Client: A tryptophan stands out near the end of my target, a phage tail X family protein from Hyphomicrobiales. How does my nanobody meet it?

The target sequence is: MNILGFERVTVMSDLMTLDLIIWQRFQRPMIGLIEATYELPQNQDLAELGAFIPVGTVVTIPIPNERDAQNVEITSLWD

The starting nanobody is: QVQLAESGGGLVQAGGSLRLSCAASGRTAYIYKMGWFRQAPGKERDFVAGIFLPGGTTYYADSVKGRFTITRDNYKNTLYLQMDSLKPEDTAVYYCKGHSPPRSGGKIEKVWGQGTLVTVSS

Predicted starting complex, target first:
């Protein structure tokens, strides 16, 4: 997955999860993006929060090349 | 460390139904997505169905759409696969897989269950 840049998202709602943040930004499945987000050094505390990310938390999202992301095989989401 | 345990497999006639369960045990960790895979004798392990947690978005392989339903219970960390209208080609060992965030940095943790056999006779 080619990363073109990064975007910082501040959580503004209760019951927010990483998969929902990504879905709201891209409106489609994104292979490996949850994983890439969790594995970023900037987000190393994120993995310890459980399912819900508190209001005020800043999450850094790697932004992939959208052309690569548009040919997603859904089965690859569980690789 | 999380351990996954499948149950509910067995022998069933074509057209019948089974429900598989996947229970998480051991040290509790958040699992952000879970899925079912199956492996028939002599074949590769194939994706069957998956779910993102807690949001609940589901995905299915084309071969099982409309016949299989993935769900979770309201108490978390237990995954179900309802299998209806079973066919002999559904015969396989079914595996549950879970993905968890990295511990103290590093790579995503991936966990497989031991598998449960489903046999569909004609």
């Amino acid at each position: 997955m080619n990363i073109l840049g990064f975007e910082r998202v501040t959580v503004m709602s209760d019951l927010m999860t990483l998969d929902l943040i990504i879905w709201q930004r891209f409106q489609r499945p994104m292979i490996g993006l949850i994983e890439a987000t969790y594995e970023l050094p900037q987000n190393q505390d994120l993995a310890e929060l459980g399912a819900f990310i508190p209001v005020g938390t800043v999450v850094t999202i790697p932004i992939p090349n959208e052309r690569d992301a548009q040919n997603v095989e859904i089965t690859s989401l569980w690789d | 460390q999380v351990q996954l345990a499948e149950s509910g497999g067995g022998l069933v006639q074509a057209g019948g139904s089974l429900r598989l369960s996947c229970a998480a045990s051991g040290r509790t960790a958040y699992i952000y997505k879970m899925g079912w895979f199956r492996q028939a004798p002599g074949k590769e392990r194939d994706f069957v169905a998956g779910i993102f947690l807690p949001g609940g978005t589901t995905y299915y392989a084309d071969s099982v759409k409309g016949r299989f339903t993935i769900t979770r219970d309201n108490y978390k960390n237990t995954l179900y696969l309802q299998m209806d209208s079973l066919k002999p080609e559904d015969t396989a060992v079914y595996y549950c897989k879970g993905h968890s965030p990295p511990r103290s940095g590093g790579k995503i943790e991936k966990v497989w269950g031991q598998g449960t056999l489903v046999t569909v006779s004609s």

Consultant: That is target W78, surrounded by binder side chains including K33, F37, F47, F52, Y59 and H99. Numbering runs sequentially along each chain, not by an antibody scheme. All structures and outcomes here are computed, not measured.

Client: The first round changes the binder's G to I at position 55, in CDR2. What happens?

Consultant: Predicted binding stays about the same. Glycine has no lasting contact, while isoleucine rests against target D19 and L20, but binder F52 loses D19, perhaps offsetting the gain. The start remains the parent sequence, on which the next mutations are made.

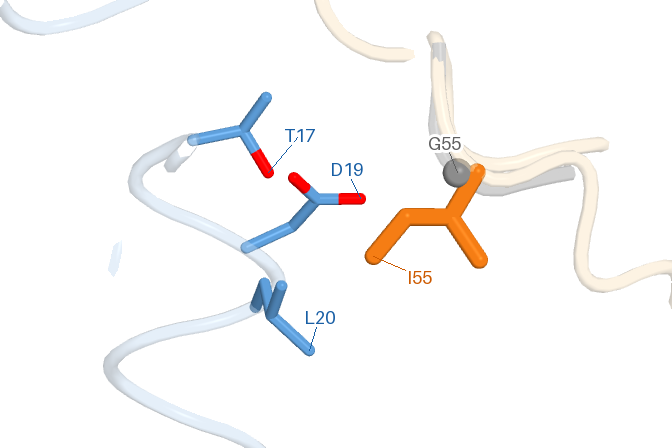
G to I at position 55, with the old side chain gray, the new one orange, and target T17, D19 and L20 blue. Only one of the repeated predictions is pictured each time, with dashes for its possible hydrogen bonds; the description keeps to bonds found in a majority of the models.

Client: What about G to S at position 55, with T to R at position 57?

Consultant: The pair is predicted to strengthen binding and enters the parent sequence. Neither old residue holds the target steadily. Now S55 hydrogen-bonds to target D19 and touches L20, while R57 lies against target W23. Either mutation, or both, could supply the gain.

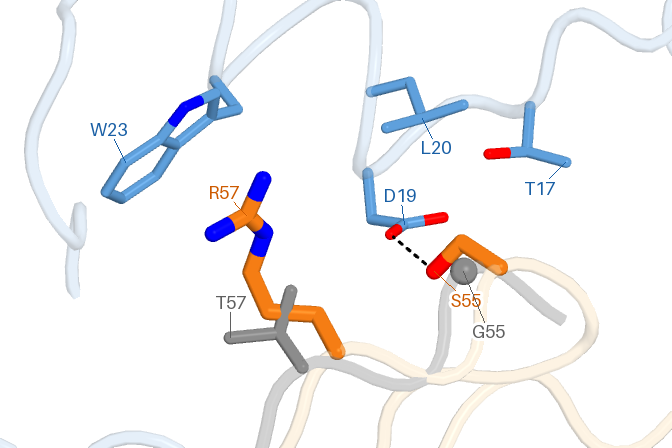
G to S at position 55 and T to R at position 57, with target T17, D19, L20 and W23.

Client: Also in CDR2, F to Q at position 52 and P to L at position 54?

Consultant: This is expected to be a weaker binder. Binder F52 sits against target D19, I34 and W78, which glutamine only grazes. L54 keeps proline's contacts with target T17 and A51 but loses the target's own F52. Reduced nonpolar contact is a plausible cause.

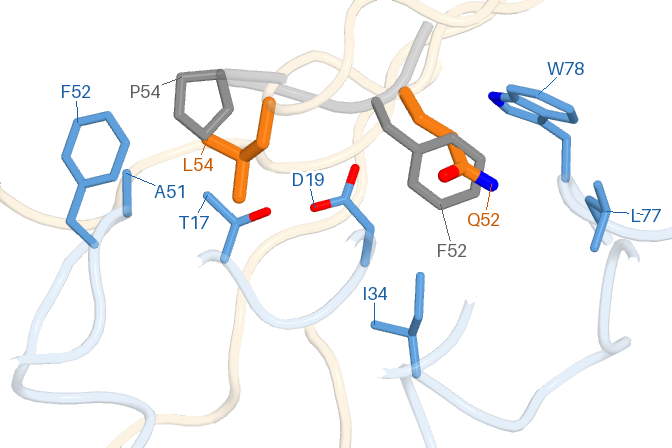
F to Q at position 52 and P to L at position 54, with target T17, D19, I34, A51, F52 and W78.

Client: And P to R at position 101, in CDR3?

Consultant: That is predicted to weaken binding greatly. Proline lies against target Y38 and A47. The variant cannot be placed reliably, so its contacts offer no explanation.

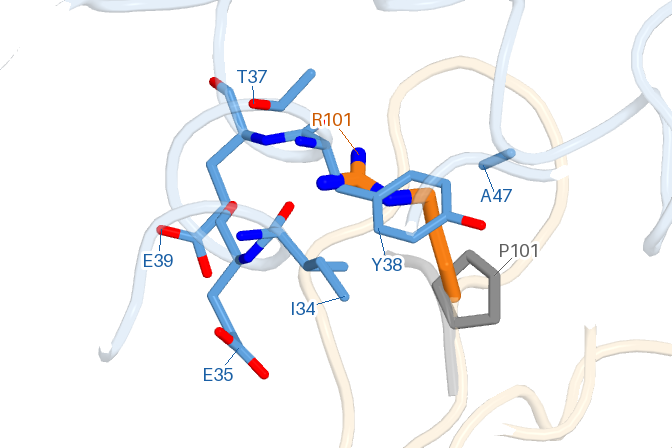
P to R at position 101, overlaid on the parent's pose, with target Y38, A47 and their neighbours.

Client: Next, G to L at position 35 and I to F at position 108?

Consultant: A far weaker binder is expected. In the parent, CDR1's G35 brushes target W78, and CDR3's I108 meets target E35, Y38 and E39. Added bulk might crowd either spot, but the variant's arrangement is too uncertain to tell.

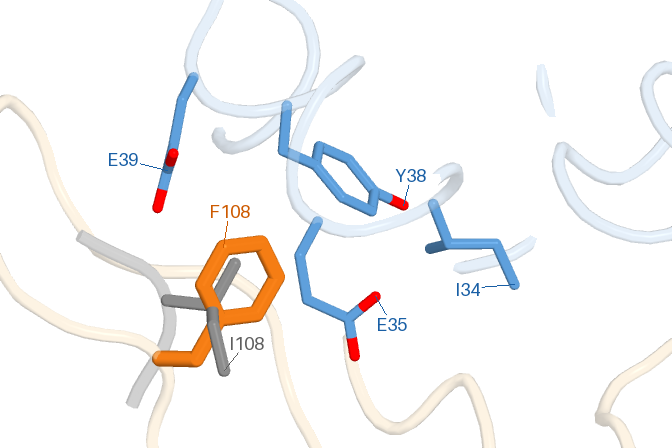
I to F at position 108, with target I34, E35, Y38 and E39.

Client: How about Y to R at position 32 and Y to F at position 59?

Consultant: Binding is predicted to weaken sharply. Binder Y32 contacts target I34 and Y38 and hydrogen-bonds to E35, while binder Y59 covers target I74, L77 and W78. No dependable structure emerges for the replacements, and neither can be blamed alone.

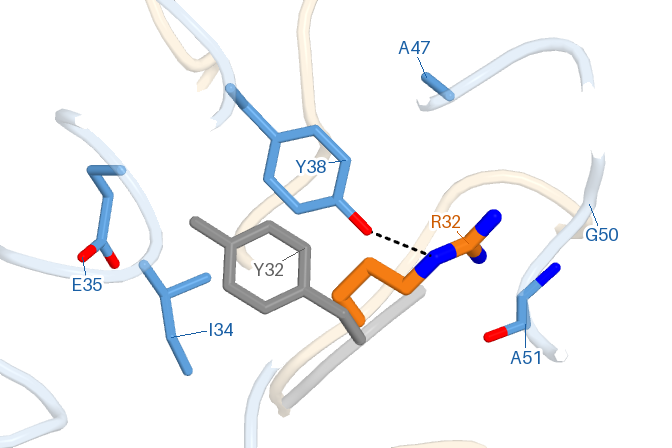
Y to R at position 32, with target I34, E35, Y38 and nearby residues.

Client: Then F to H at position 52, with S to N at position 55?

Consultant: These mutations are predicted to weaken binding. Histidine keeps target D19 and I34 but loses W78. Asparagine preserves the hydrogen bond to D19 but gives up L20, and binder P54 loses target F52. Keeping the polar link apparently cannot make up for thinner packing.

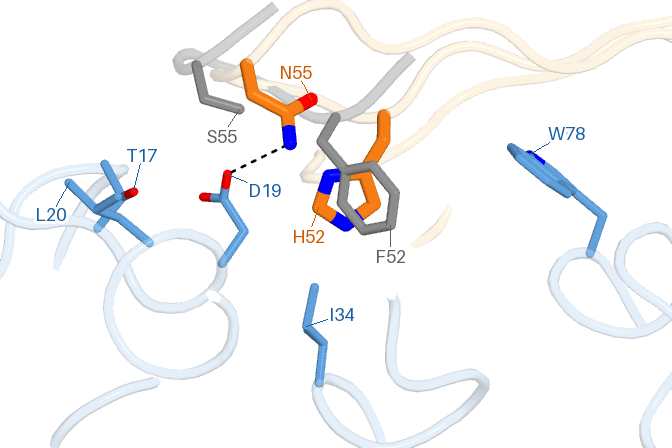
F to H at position 52 and S to N at position 55, with target D19, L20, I34 and W78.

Client: What does P to E at position 54 do alone?

Consultant: It gives what is expected to be a weaker binder. Glutamate adds hydrogen bonds to target Y38 and the backbone of L18 and D19. However, it loses target F52 and brings negative charge near D19, costs that probably outweigh those bonds.

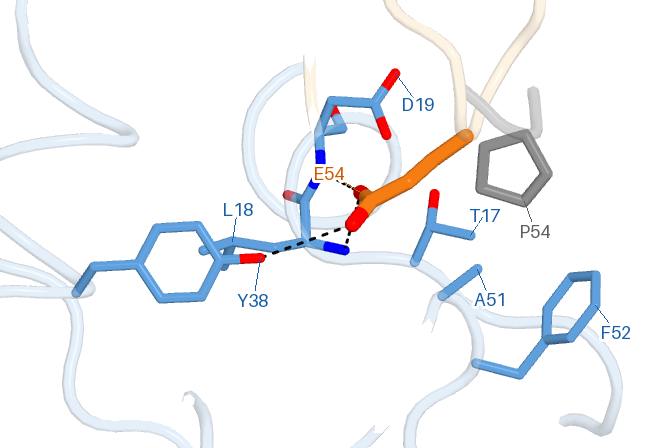
P to E at position 54, with target L18, D19, Y38 and F52.

Client: And I to T at position 108?

Consultant: This mutation is predicted to strengthen binding, and it joins the parent sequence. Threonine retains isoleucine's contacts with target E35, Y38 and E39, including the bond from its own backbone to E39. Its hydroxyl adds a hydrogen bond to E39, which likely suits this acidic patch, although binder Y59 slips off target L77.

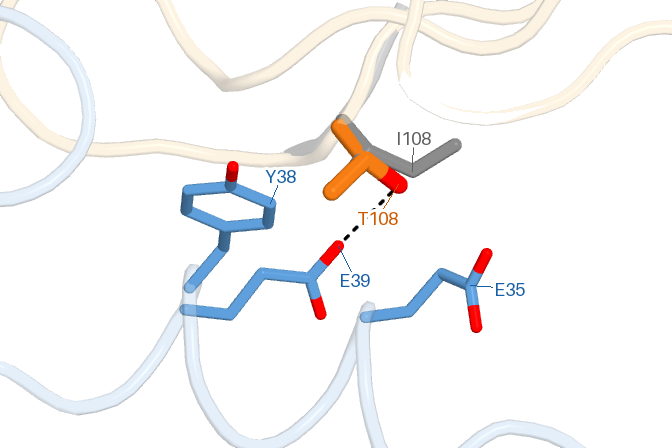
I to T at position 108, with target E35, Y38 and E39.

Client: What of P to R at position 101, with G to T at position 105?

Consultant: The prediction is for much weaker binding. The proline against target Y38 and A47 is replaced, along with a glycine that has no stable target contact. Where the new side chains settle is unresolved.

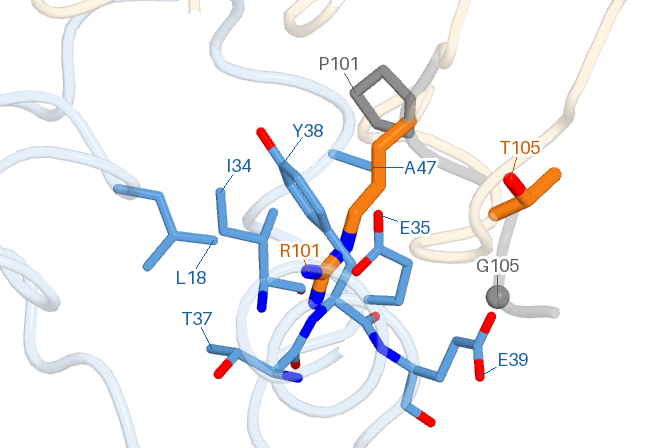
P to R at position 101 and G to T at position 105, overlaid on the parent's pose, with target Y38, E39 and A47.

Client: Suppose we take I to L at position 51 and P to I at position 54?

Consultant: Expect a weaker binder. Either residue at 51 only skims target W78, and I54 meets target T17, A51 and F52 as proline does. Binder Y59 even regains target L77, so the contacts don't explain the decline.

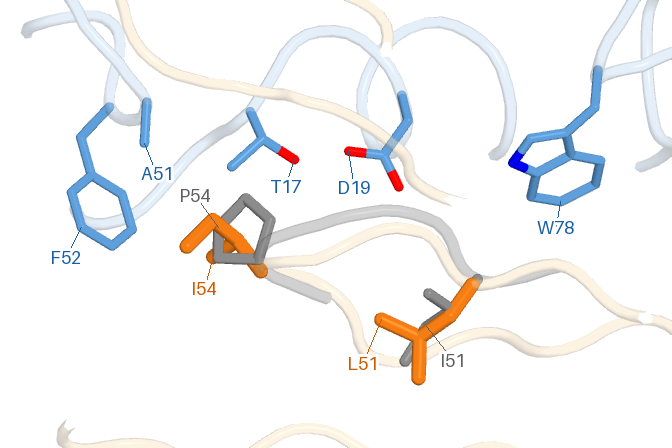
I to L at position 51 and P to I at position 54, with target T17, A51, F52 and W78.

Client: And P to A at position 54, with P to R at position 101?

Consultant: Together they are predicted to strengthen binding, and both enter the parent sequence. A54 keeps target F52 but releases T17 and A51. R101 retains target Y38 and A47, reaches G50 and hydrogen-bonds to the A47 backbone. Binder Y30 moves from target G50 and A51 to bond with E48, and binder R57 bonds to the target D19 backbone.

Since R101 fares badly in both rounds that retain P54, alanine may permit a shift that accommodates it. That is an inference, as A54 is never tried alone.

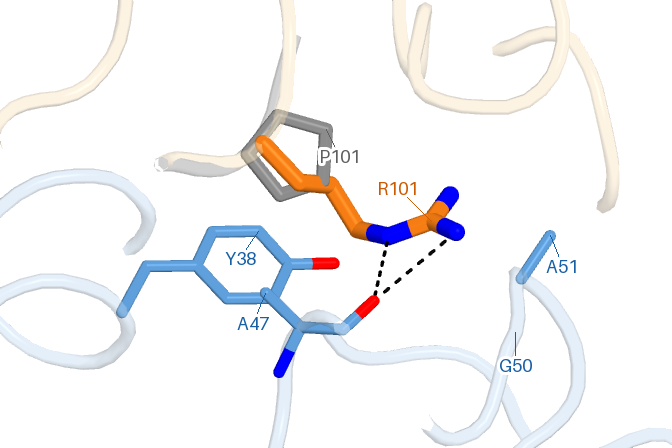
P to R at position 101, with target Y38, A47, G50 and A51.

Client: What follows from Y to K at position 30 and F to L at position 52?

Consultant: Predicted binding weakens greatly. Lysine replaces tyrosine's hydrogen bond to target E48 with a salt bridge and bonds to the A47 backbone. Leucine keeps target D19 and W78 but loses I34 and L77, and neighbouring CDR2 contacts loosen. Losing the ring at 52 may matter, though this round doesn't isolate it.

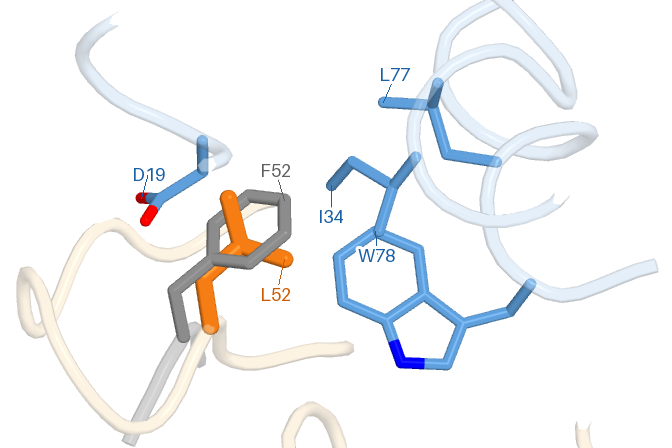
F to L at position 52, with target D19, I34, L77 and W78.

Client: How does H to F at position 99 fare?

Consultant: Predicted binding is essentially unchanged, so H99 stays. Phenylalanine still lies against target W78 but cannot hydrogen-bond to its backbone, and binder K110 loses its bond to the target D79 backbone. Ring contact may be what counts here.

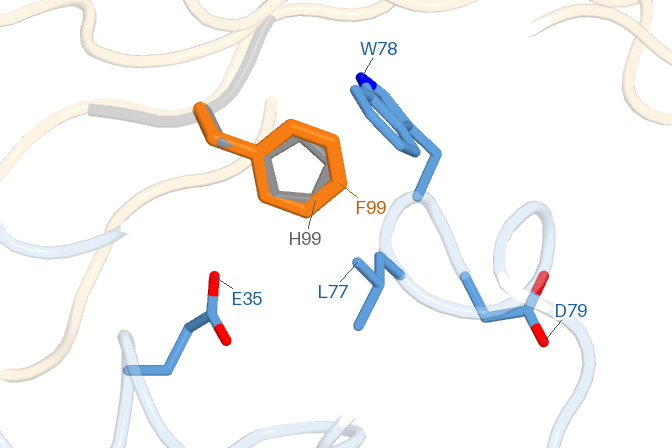
H to F at position 99, with target E35, L77, W78 and D79.

Client: And S to V at position 100, with K to S at position 107?

Consultant: Binding is expected to be similar, and the parent sequence stands. Neither residue at 100 engages the target consistently. Serine at 107 largely gives up lysine's contact with target E39, suggesting that contact contributes little.

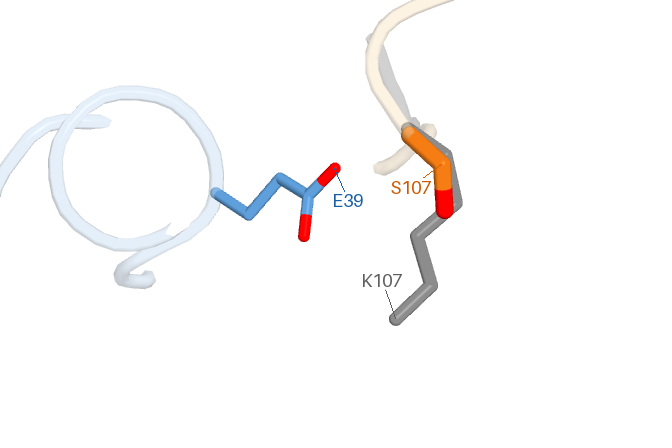
K to S at position 107, with target E39.

Client: What about Y to S at position 30 and A to V at position 54?

Consultant: That is expected to be a far weaker binder. Serine loses tyrosine's hold on target E48. Valine adds target T17 and A51 to alanine's contact with F52, but binder R57 loses its bond to the D19 backbone. Either mutation could be responsible.

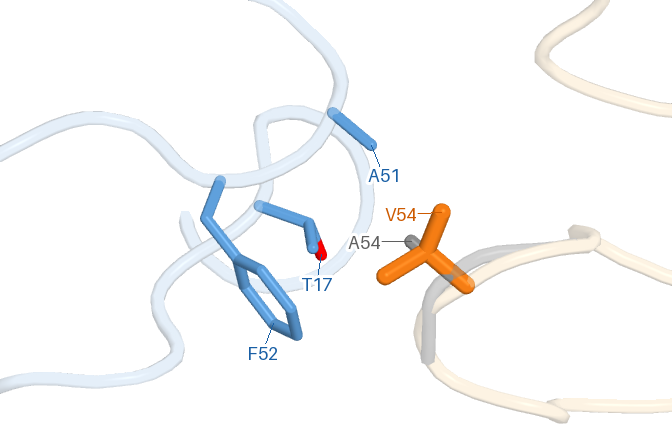
A to V at position 54, with target T17, A51 and F52.

Client: Which design comes out best?

Consultant: The one carrying A54, S55, R57, R101 and T108. It has a confidently modelled interface and is predicted to bind far more strongly than the start.

Its sequence is: QVQLAESGGGLVQAGGSLRLSCAASGRTAYIYKMGWFRQAPGKERDFVAGIFLASGRTYYADSVKGRFTITRDNYKNTLYLQMDSLKPEDTAVYYCKGHSRPRSGGKTEKVWGQGTLVTVSS

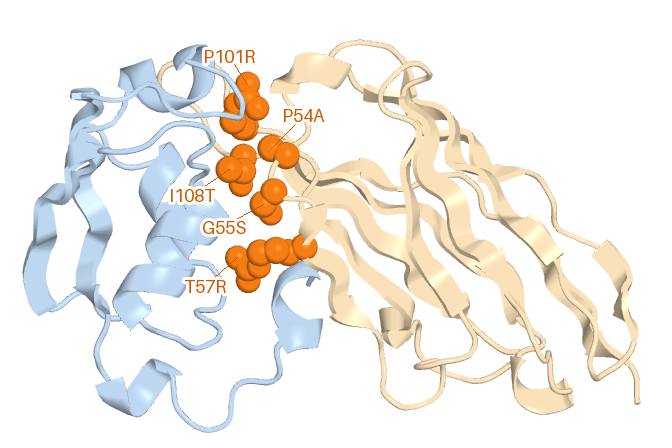
The whole final complex, with the target pale blue, the binder pale orange, and side chains that differ from the start as orange spheres.

Client: So what does this target want from a binder?

Consultant: The predictions favor aromatic side chains around target W78, supplied by binder F37, F47, F52, Y59 and either H or F at 99. They also favor polar partners for the target's acids: S55 and R57 for D19, Y32 and K33 for E35, T108 for E39, and Y30 for E48. Arginine at 101 is favored only alongside alanine at 54.

They disfavor an acid at 54, near target D19. Larger nonpolar residues at 54, added bulk at 35 and 108, and replacements for binder Y30, Y32 or F52 also look risky, although that evidence comes from paired mutations.